# Antibody design against a helix-turn-helix domain

The binder covers a patch of helices and adjoining loops on an HTH DNA binding domain-containing protein from Alphaproteobacteria. This surface mixes small residues with charged and hydrophobic side chains.

Target: MEIACLTAMRHLDDIQAWSARAETMMAPLSGKTPPALRAVLTEWPVVSAPMAETLTGASRGAVQRNLAWMEAQGLICEVTGKECFRMWRAMP

Starting antibody Fv: VH: QVQLQQSGPRLVRPSQTLSLTCAISGDSISKTTLYLSWIRQSPSRGLEWLGRTYYRSSWRDDYAVSVKSRITVNPDTSRNQFTLQLNSVTPEDTALYYCARNLHDRDSSSDNLHYWGQGTLVTVSS VL: QSALTQPASVSGSPGQSITISCTGTSSDIGMFSDISWYQQHPDKAPKVLLYEVSKRPSGVSSRFSGSKSGNTASLTISGLQAEDQADYHCSSVTLSDERVFGGGTKLTVL

Predicted structure:
Amino acid sequence: MEIACLTAMRHLDDIQAWSARAETMMAPLSGKTPPALRAVLTEWPVVSAPMAETLTGASRGAVQRNLAWMEAQGLICEVTGKECFRMWRAMP
Amino acid sequence: QVQLQQSGPRLVRPSQTLSLTCAISGDSISKTTLYLSWIRQSPSRGLEWLGRTYYRSSWRDDYAVSVKSRITVNPDTSRNQFTLQLNSVTPEDTALYYCARNLHDRDSSSDNLHYWGQGTLVTVSS
Amino acid sequence: QSALTQPASVSGSPGQSITISCTGTSSDIGMFSDISWYQQHPDKAPKVLLYEVSKRPSGVSSRFSGSKSGNTASLTISGLQAEDQADYHCSSVTLSDERVFGGGTKLTVL
Repeated sequence: MEIACLTAMRHLDDIQAWSARAETMMAPLSGKTPPALRAVLTEWPVVSAPMAETLTGASRGAVQRNLAWMEAQGLICEVTGKECFRMWRAMP
Repeated sequence: QVQLQQSGPRLVRPSQTLSLTCAISGDSISKTTLYLSWIRQSPSRGLEWLGRTYYRSSWRDDYAVSVKSRITVNPDTSRNQFTLQLNSVTPEDTALYYCARNLHDRDSSSDNLHYWGQGTLVTVSS
Repeated sequence: QSALTQPASVSGSPGQSITISCTGTSSDIGMFSDISWYQQHPDKAPKVLLYEVSKRPSGVSSRFSGSKSGNTASLTISGLQAEDQADYHCSSVTLSDERVFGGGTKLTVL
């Protein structure tokens, strides 16, 4: 179990700050997936790619590309450390 | 075997709507992992992806920014076909138009362009 | 303008290996794996050779292989044959879910 996940954003202020930061960083992006995925990550403490596909309605490819981009920006981190069943959370 | 058959007019006047149809045989278009796409090709621009439609709880679409204000891709599940509508055409829309569909396999549901229609050369001229 | 840069032409002799490059940015090539290659003979529709960088659909010869390094994807054709003379197009999907194509490469078999 990853310690960072257990100490992740439990506070409303941290979630709101992350959401504002994410919205600013993602503003240049076009398409429907960026804002939908940001909303999912704001609402749910931990998110998998299949969960994000279901909740956003985006394609698998769109979810995977956006998750990879957000991770590269430092907006989210992968918390399971595995090649399968990967999970992400927002990084304040 | 999956086959894509295109139909539609070959000459369209400026400011009118270009409308093309792609009929698919050998598989249903309503499967949730399928992407139904339109691509065009011209000497000056090469291959240009126009958009796709796909089913996830409802029909969804993605369109190229360059044509987003003028394009609609419509599925017709009862006829197992999908259409391209491009409004307000100009001579710059003259091109060879293709429909395409992905190959769904166990390892990927990406929108690769595996099955292609035969192509329809559309000329936009007065 | 093509979003992806390919050489306009390449040539090779039968039996040689040739490589066609496709260069983009981190947001269309570098970070992602939705890279595909299409072969197009005159007056015919494109045919997919590779998808997801290096995957070959059933029926595509193992002489075609793909790789990616940094912002450049590569198609390699080994054991070049006369029927390989065609146009070759690279393609990727951007972060905005748009499919983009390179300008194409004309391969001449000498």

Numbering is sequential along each chain and follows no antibody scheme. All structures and binding effects here are computed rather than measured.

At the start, light-chain CDR-L1 and CDR-L3 gather around target R65 and W69, while heavy-chain CDR-H1 and CDR-H2 meet the target loop from G57 to S59. Each mutant is built on the best design so far, called the reference, and compared with it.

## 1. Light-chain position 32

Changing light-chain F to V at position 32 is expected to hurt badly. In the reference, this CDR-L1 ring lies against target R65, and with valine the antibody cannot be placed reliably. The short, branched side chain probably cannot cover the arginine as a ring does.

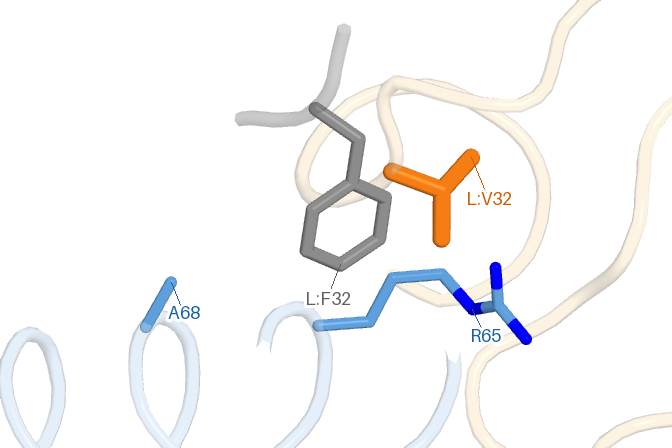
Light-chain F to V at position 32 beside target R65 and A68, with the old side chain gray, the new one orange and target residues blue. Dashes in these pictures mark polar contacts in a single prediction; the text goes by what most predictions agree on, which may be fewer bonds.

## 2. Heavy-chain position 35, light-chain positions 31 and 32

Heavy-chain Y to E at position 35, light-chain M to L at position 31 and light-chain F to Y at position 32 are together predicted to be harmless. The glutamate largely gives up the packing on target S59. The leucine keeps target W69 and adds A72, and the new tyrosine still covers target R65. With no net gain, the reference stays.

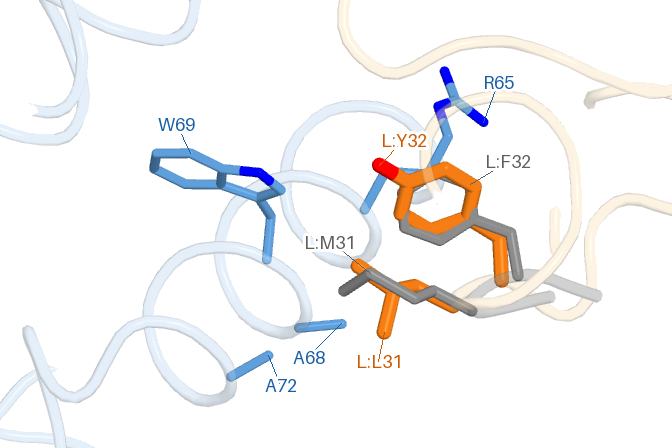
Light-chain M to L at position 31 and F to Y at position 32, with target R65, A68, W69 and A72.

## 3. Heavy-chain position 61, light-chain position 94

Heavy-chain D to R at position 61 with light-chain T to L at position 94 leaves predicted binding about level. The arginine gains a backbone hydrogen bond with target K32, while light-chain S96 loses its bond to target S30. Position 94 holds target R65 through its backbone, which may explain its tolerance. Neither edit is kept.

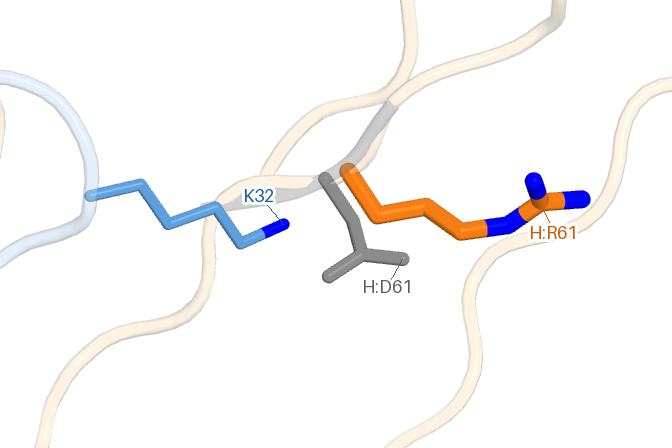
Heavy-chain D to R at position 61 beside target K32.

## 4. Heavy-chain position 56

The mutant with heavy-chain R to N at position 56 is a better predicted binder and becomes the reference. The CDR-H2 arginine only grazes the target loop, whereas asparagine rests on target G57 and hydrogen-bonds to the backbone of E53, G57 and A58. Heavy-chain Y54 also engages, packing on target A58 and bonding to the backbone of G57 and S59. A short amide seems to suit this exposed backbone and let its neighbor settle in.

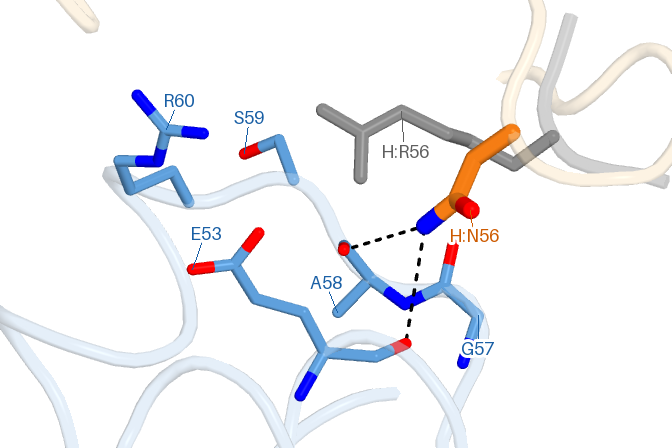
Heavy-chain R to N at position 56, with target E53 and G57 through R60.

## 5. Heavy-chain position 56, light-chain position 31

Heavy-chain N to Y at position 56 plus light-chain M to A at position 31 is predicted to be very harmful, and no dependable complex emerges. Tyrosine probably cannot reproduce the amide's bonds to the target backbone, and alanine may fall short of target W69. Either edit could be responsible.

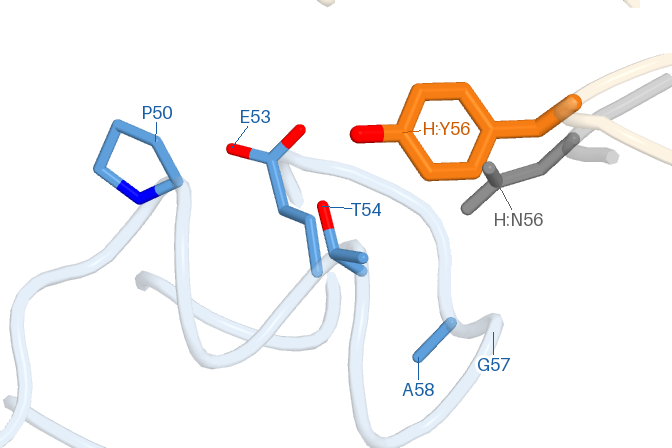
Heavy-chain N to Y at position 56, laid onto the reference pose near target E53, G57 and A58.

## 6. Light-chain positions 32 and 93

Combining light-chain F to I at position 32 and V to I at position 93 gives a much poorer predicted binder whose placement is uncertain. Both original residues press against target R65. Loss of the ring fits the result of mutant 1, although added bulk at position 93 may contribute.

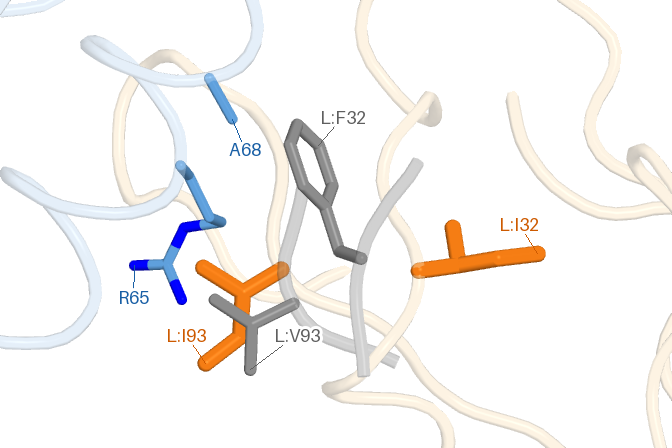
Light-chain F to I at position 32 and V to I at position 93, with target R65 and A68.

## 7. Heavy-chain position 109, light-chain position 94

Heavy-chain S to T at position 109 and light-chain T to V at position 94 are expected to make little difference, and neither is kept. In CDR-H3, serine packs on target R60, while threonine only brushes R60 and G61. Valine preserves the backbone bond to target R65. Hydrogen bonds from heavy-chain N56 to target E53 and light-chain L95 to target N66 disappear without evident cost.

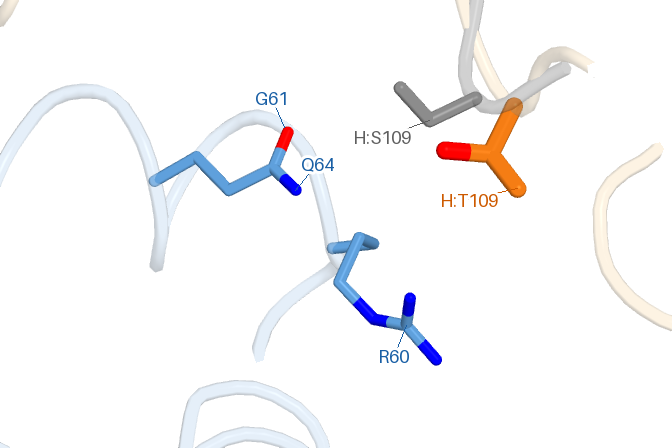
Heavy-chain S to T at position 109 near target R60, G61 and Q64.

## 8. Heavy-chain position 60, light-chain position 32

With heavy-chain R to E at position 60 and light-chain F to R at position 32, predicted binding falls sharply. The original residues rest on target G57 and R65, respectively, and the mutant has no trustworthy pose. Replacing a ring with a positive charge beside target R65 is a plausible cause, but the heavy-chain charge reversal may also matter.

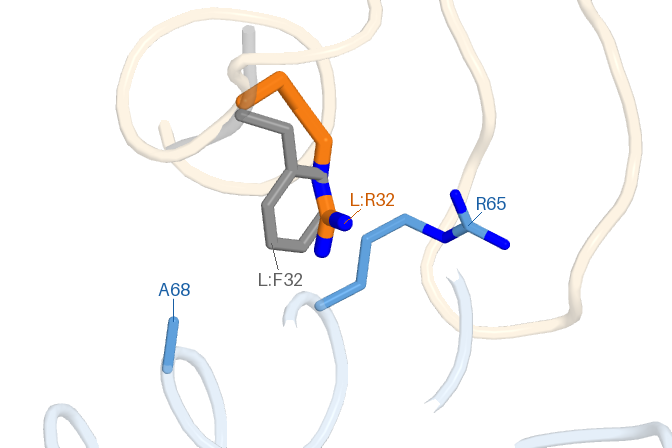
Light-chain F to R at position 32 beside target R65 and A68.

## 9. Light-chain position 95

Light-chain L to Y at position 95 is expected to hurt greatly. This CDR-L3 leucine nestles among target L29, R65, N66 and W69, and its backbone bonds to N66. Tyrosine leaves the binding mode unresolved, suggesting that the hollow cannot take a larger, rigid side chain with a polar tip.

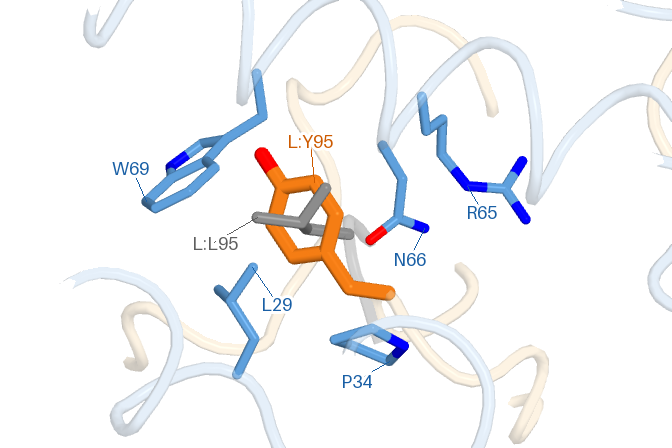
Light-chain L to Y at position 95 among target L29, P34, R65, N66 and W69.

## 10. Heavy-chain position 109

Heavy-chain S to P at position 109 is predicted to be helpful and is carried forward. Both residues pack on target R60. Light-chain D34 gains packing on target R65, but heavy-chain R52 now lies near that like charge. The salt bridge from heavy-chain D61 to target K32 is lost, as is the light-chain L95 bond to target N66. These mixed changes do not explain the gain; proline may help by stiffening CDR-H3.

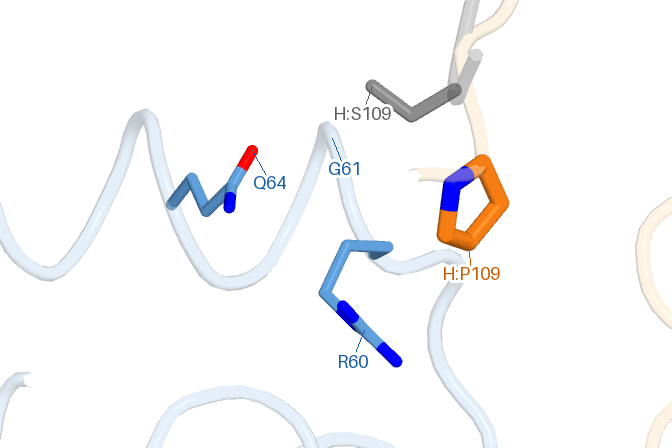
Heavy-chain S to P at position 109 near target R60, G61 and Q64.

## 11. Heavy-chain positions 52 and 106

Heavy-chain R to H at position 52 and R to P at position 106 are jointly expected to help, and both enter the reference. Neither new residue touches the target steadily, though light-chain M31 gains contact with target A68. Removing the arginine at position 52 plausibly relieves repulsion from target R65, but the proline could also contribute by shaping CDR-H3.

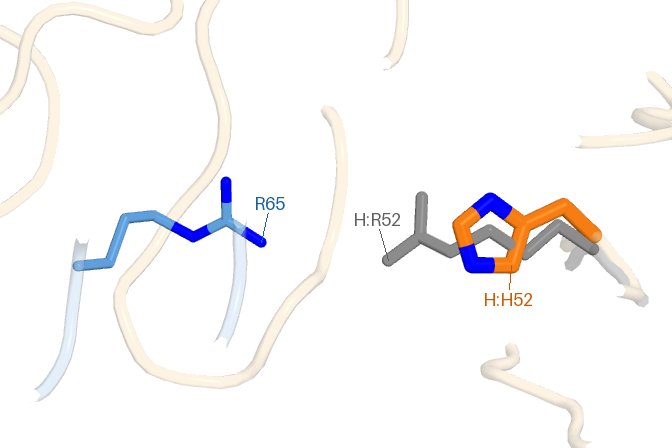
Heavy-chain R to H at position 52, with target R65.

## 12. Heavy-chain positions 54 and 60

Heavy-chain Y to K at position 54 with R to H at position 60 makes a far poorer predicted binder that cannot be docked with confidence. In the reference, the tyrosine covers target A58 and S59 and bonds to the S59 backbone, while the arginine leans on target G57. Disturbed packing along this loop is a likely cause, though the edits cannot be separated.

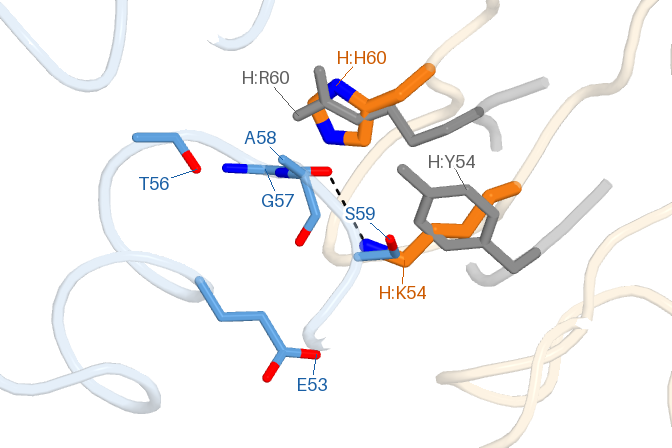
Heavy-chain Y to K at position 54 and R to H at position 60, with target E53 and T56 through S59.

## 13. Heavy-chain positions 35, 56 and 109

Heavy-chain Y to E at position 35, N to K at position 56 and P to S at position 109 are predicted to be strongly harmful together. Lysine forms a salt bridge with target E53 but lacks asparagine's backbone bonds. The glutamate and serine only skim target S59 and R60, respectively, and light-chain M31 leaves target A68. New hydrogen bonds to target R60 and S30 apparently fail to compensate.

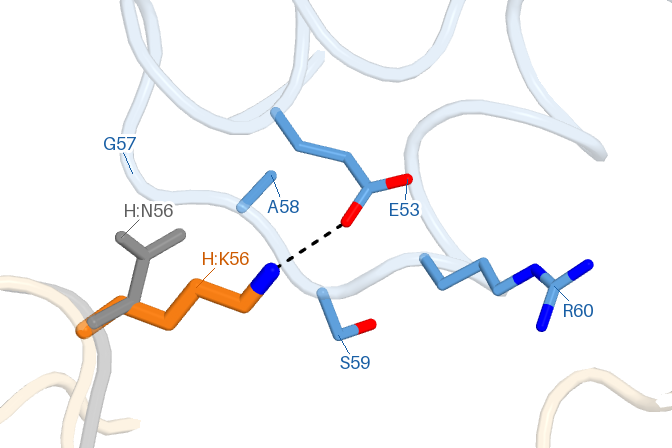
Heavy-chain N to K at position 56, with target E53 and G57 through R60.

## 14. Heavy-chain positions 54, 57 and 107

Heavy-chain Y to F at position 54, S to I at position 57 and D to Y at position 107 yield a better predicted binder, which becomes the reference. Phenylalanine keeps the packing on target A58 and S59 without the hydrogen bond, so the ring seems more important than the hydroxyl. Isoleucine reaches target G57 where serine has no lasting contact, and position 107 stays at the fringe of target R60. The added packing may help, but no single edit can take the credit.

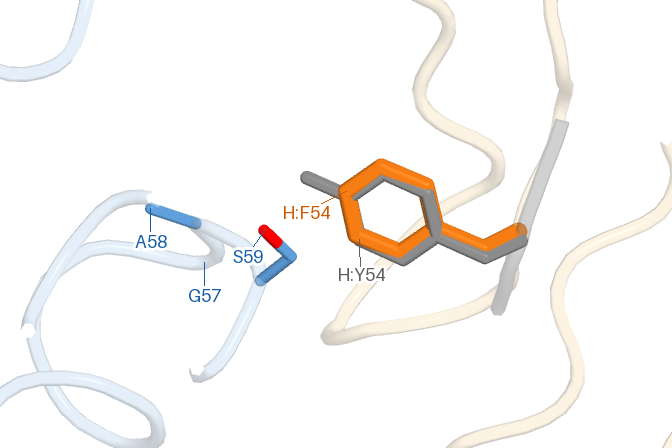
Heavy-chain Y to F at position 54 beside target G57, A58 and S59.

## 15. Heavy-chain position 109

Reverting heavy-chain P to S at position 109 is expected to hurt. Serine still packs on target R60 and adds a hydrogen bond to Q64, while other bonds form to target K32 and T33. However, heavy-chain I57 shifts from target G57 to T54, and light-chain M31 and F32 lose target A72 and A68, respectively. Alongside mutant 10, this suggests that proline's shape is worth more than the extra hydrogen bonds.

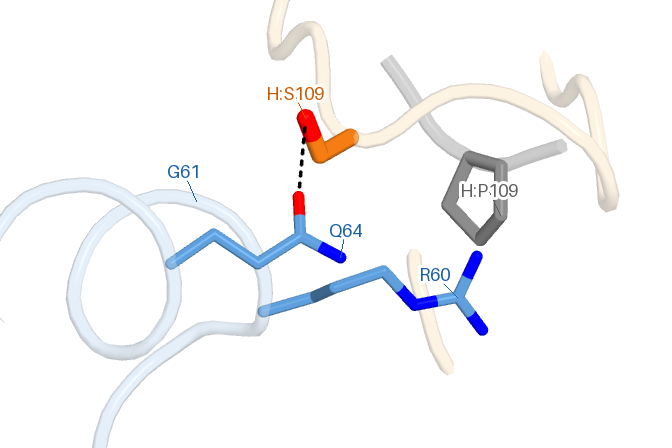
Heavy-chain P to S at position 109 near target R60, G61 and Q64, with the reference binder laid onto the new pose.

## 16. Light-chain positions 34 and 96

Light-chain D to W at position 34 with S to L at position 96 is predicted to be severely harmful. Tryptophan lies against target Q64, R65 and A68, and leucine makes firmer contact with target S30. Yet target R65 loses both the aspartate's salt bridge and the cover of light-chain F32. A replacement bridge from heavy-chain D111 seems insufficient, although the leucine may share the blame.

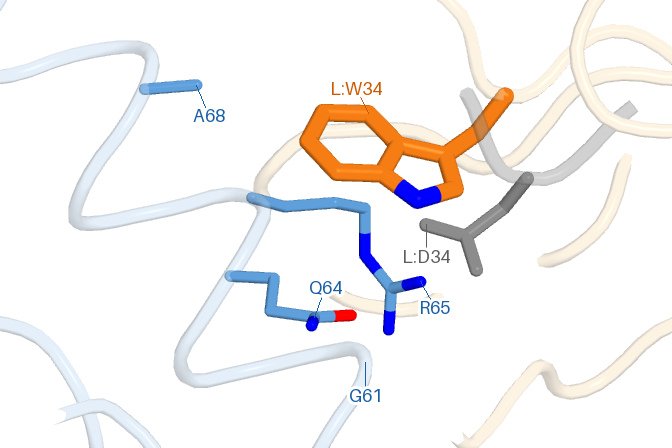
Light-chain D to W at position 34, with target G61, Q64, R65 and A68.

## 17. Light-chain position 32

On its own, light-chain F to Y at position 32 is predicted to be harmless, and the reference is unchanged. Both rings cover target R65 and A68, though light-chain M31 slips off target A72. As in mutant 2, either ring appears to serve.

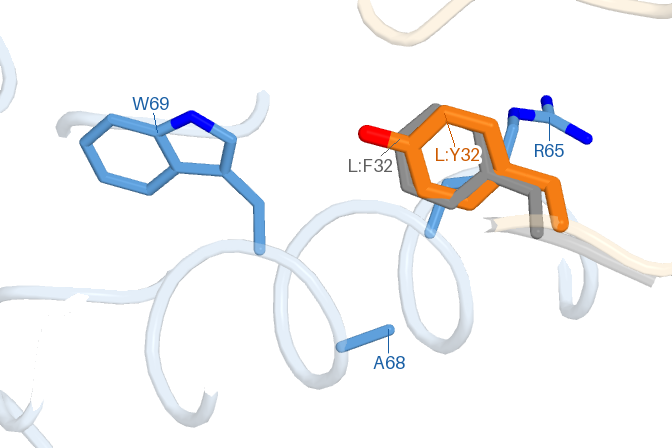
Light-chain F to Y at position 32 beside target R65, A68 and W69.

## The best design and what the predictions favor

Mutant 14 is the best overall, a far better predicted binder than the start, with a confidently modelled interface. It carries heavy-chain H52, F54, N56, I57, P106, Y107 and P109, with the light chain unchanged.

Final design: VH: QVQLQQSGPRLVRPSQTLSLTCAISGDSISKTTLYLSWIRQSPSRGLEWLGHTFYNISWRDDYAVSVKSRITVNPDTSRNQFTLQLNSVTPEDTALYYCARNLHDPYSPSDNLHYWGQGTLVTVSS VL: QSALTQPASVSGSPGQSITISCTGTSSDIGMFSDISWYQQHPDKAPKVLLYEVSKRPSGVSSRFSGSKSGNTASLTISGLQAEDQADYHCSSVTLSDERVFGGGTKLTVL

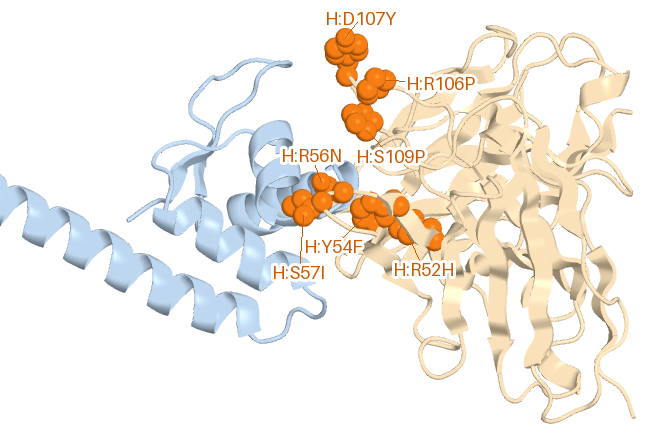
The final complex, with the target pale blue, the binder pale orange and side chains that differ from the start as orange spheres.

Around target R65, the predictions favor acidic partners at light-chain D34 and D97, an F or Y ring at light-chain position 32, and compact hydrophobic packing from light-chain V93 and L95. Light-chain M31 covers target W69, while light-chain position 94 works through its backbone and tolerates T, V or L.

Along the target loop from G57 to S59, they favor a short amide at heavy-chain position 56, a ring at heavy-chain position 54, and packing from heavy-chain Y35, I57 and R60. Against target R60, proline is preferred at heavy-chain position 109.

The predictions argue most directly against valine at light-chain position 32 and tyrosine at light-chain position 95. Less certainly, because the evidence comes mostly from combined edits, they disfavor large side chains at heavy-chain position 56, positive charge near target R65, and trading the light-chain D34 salt bridge for bulk.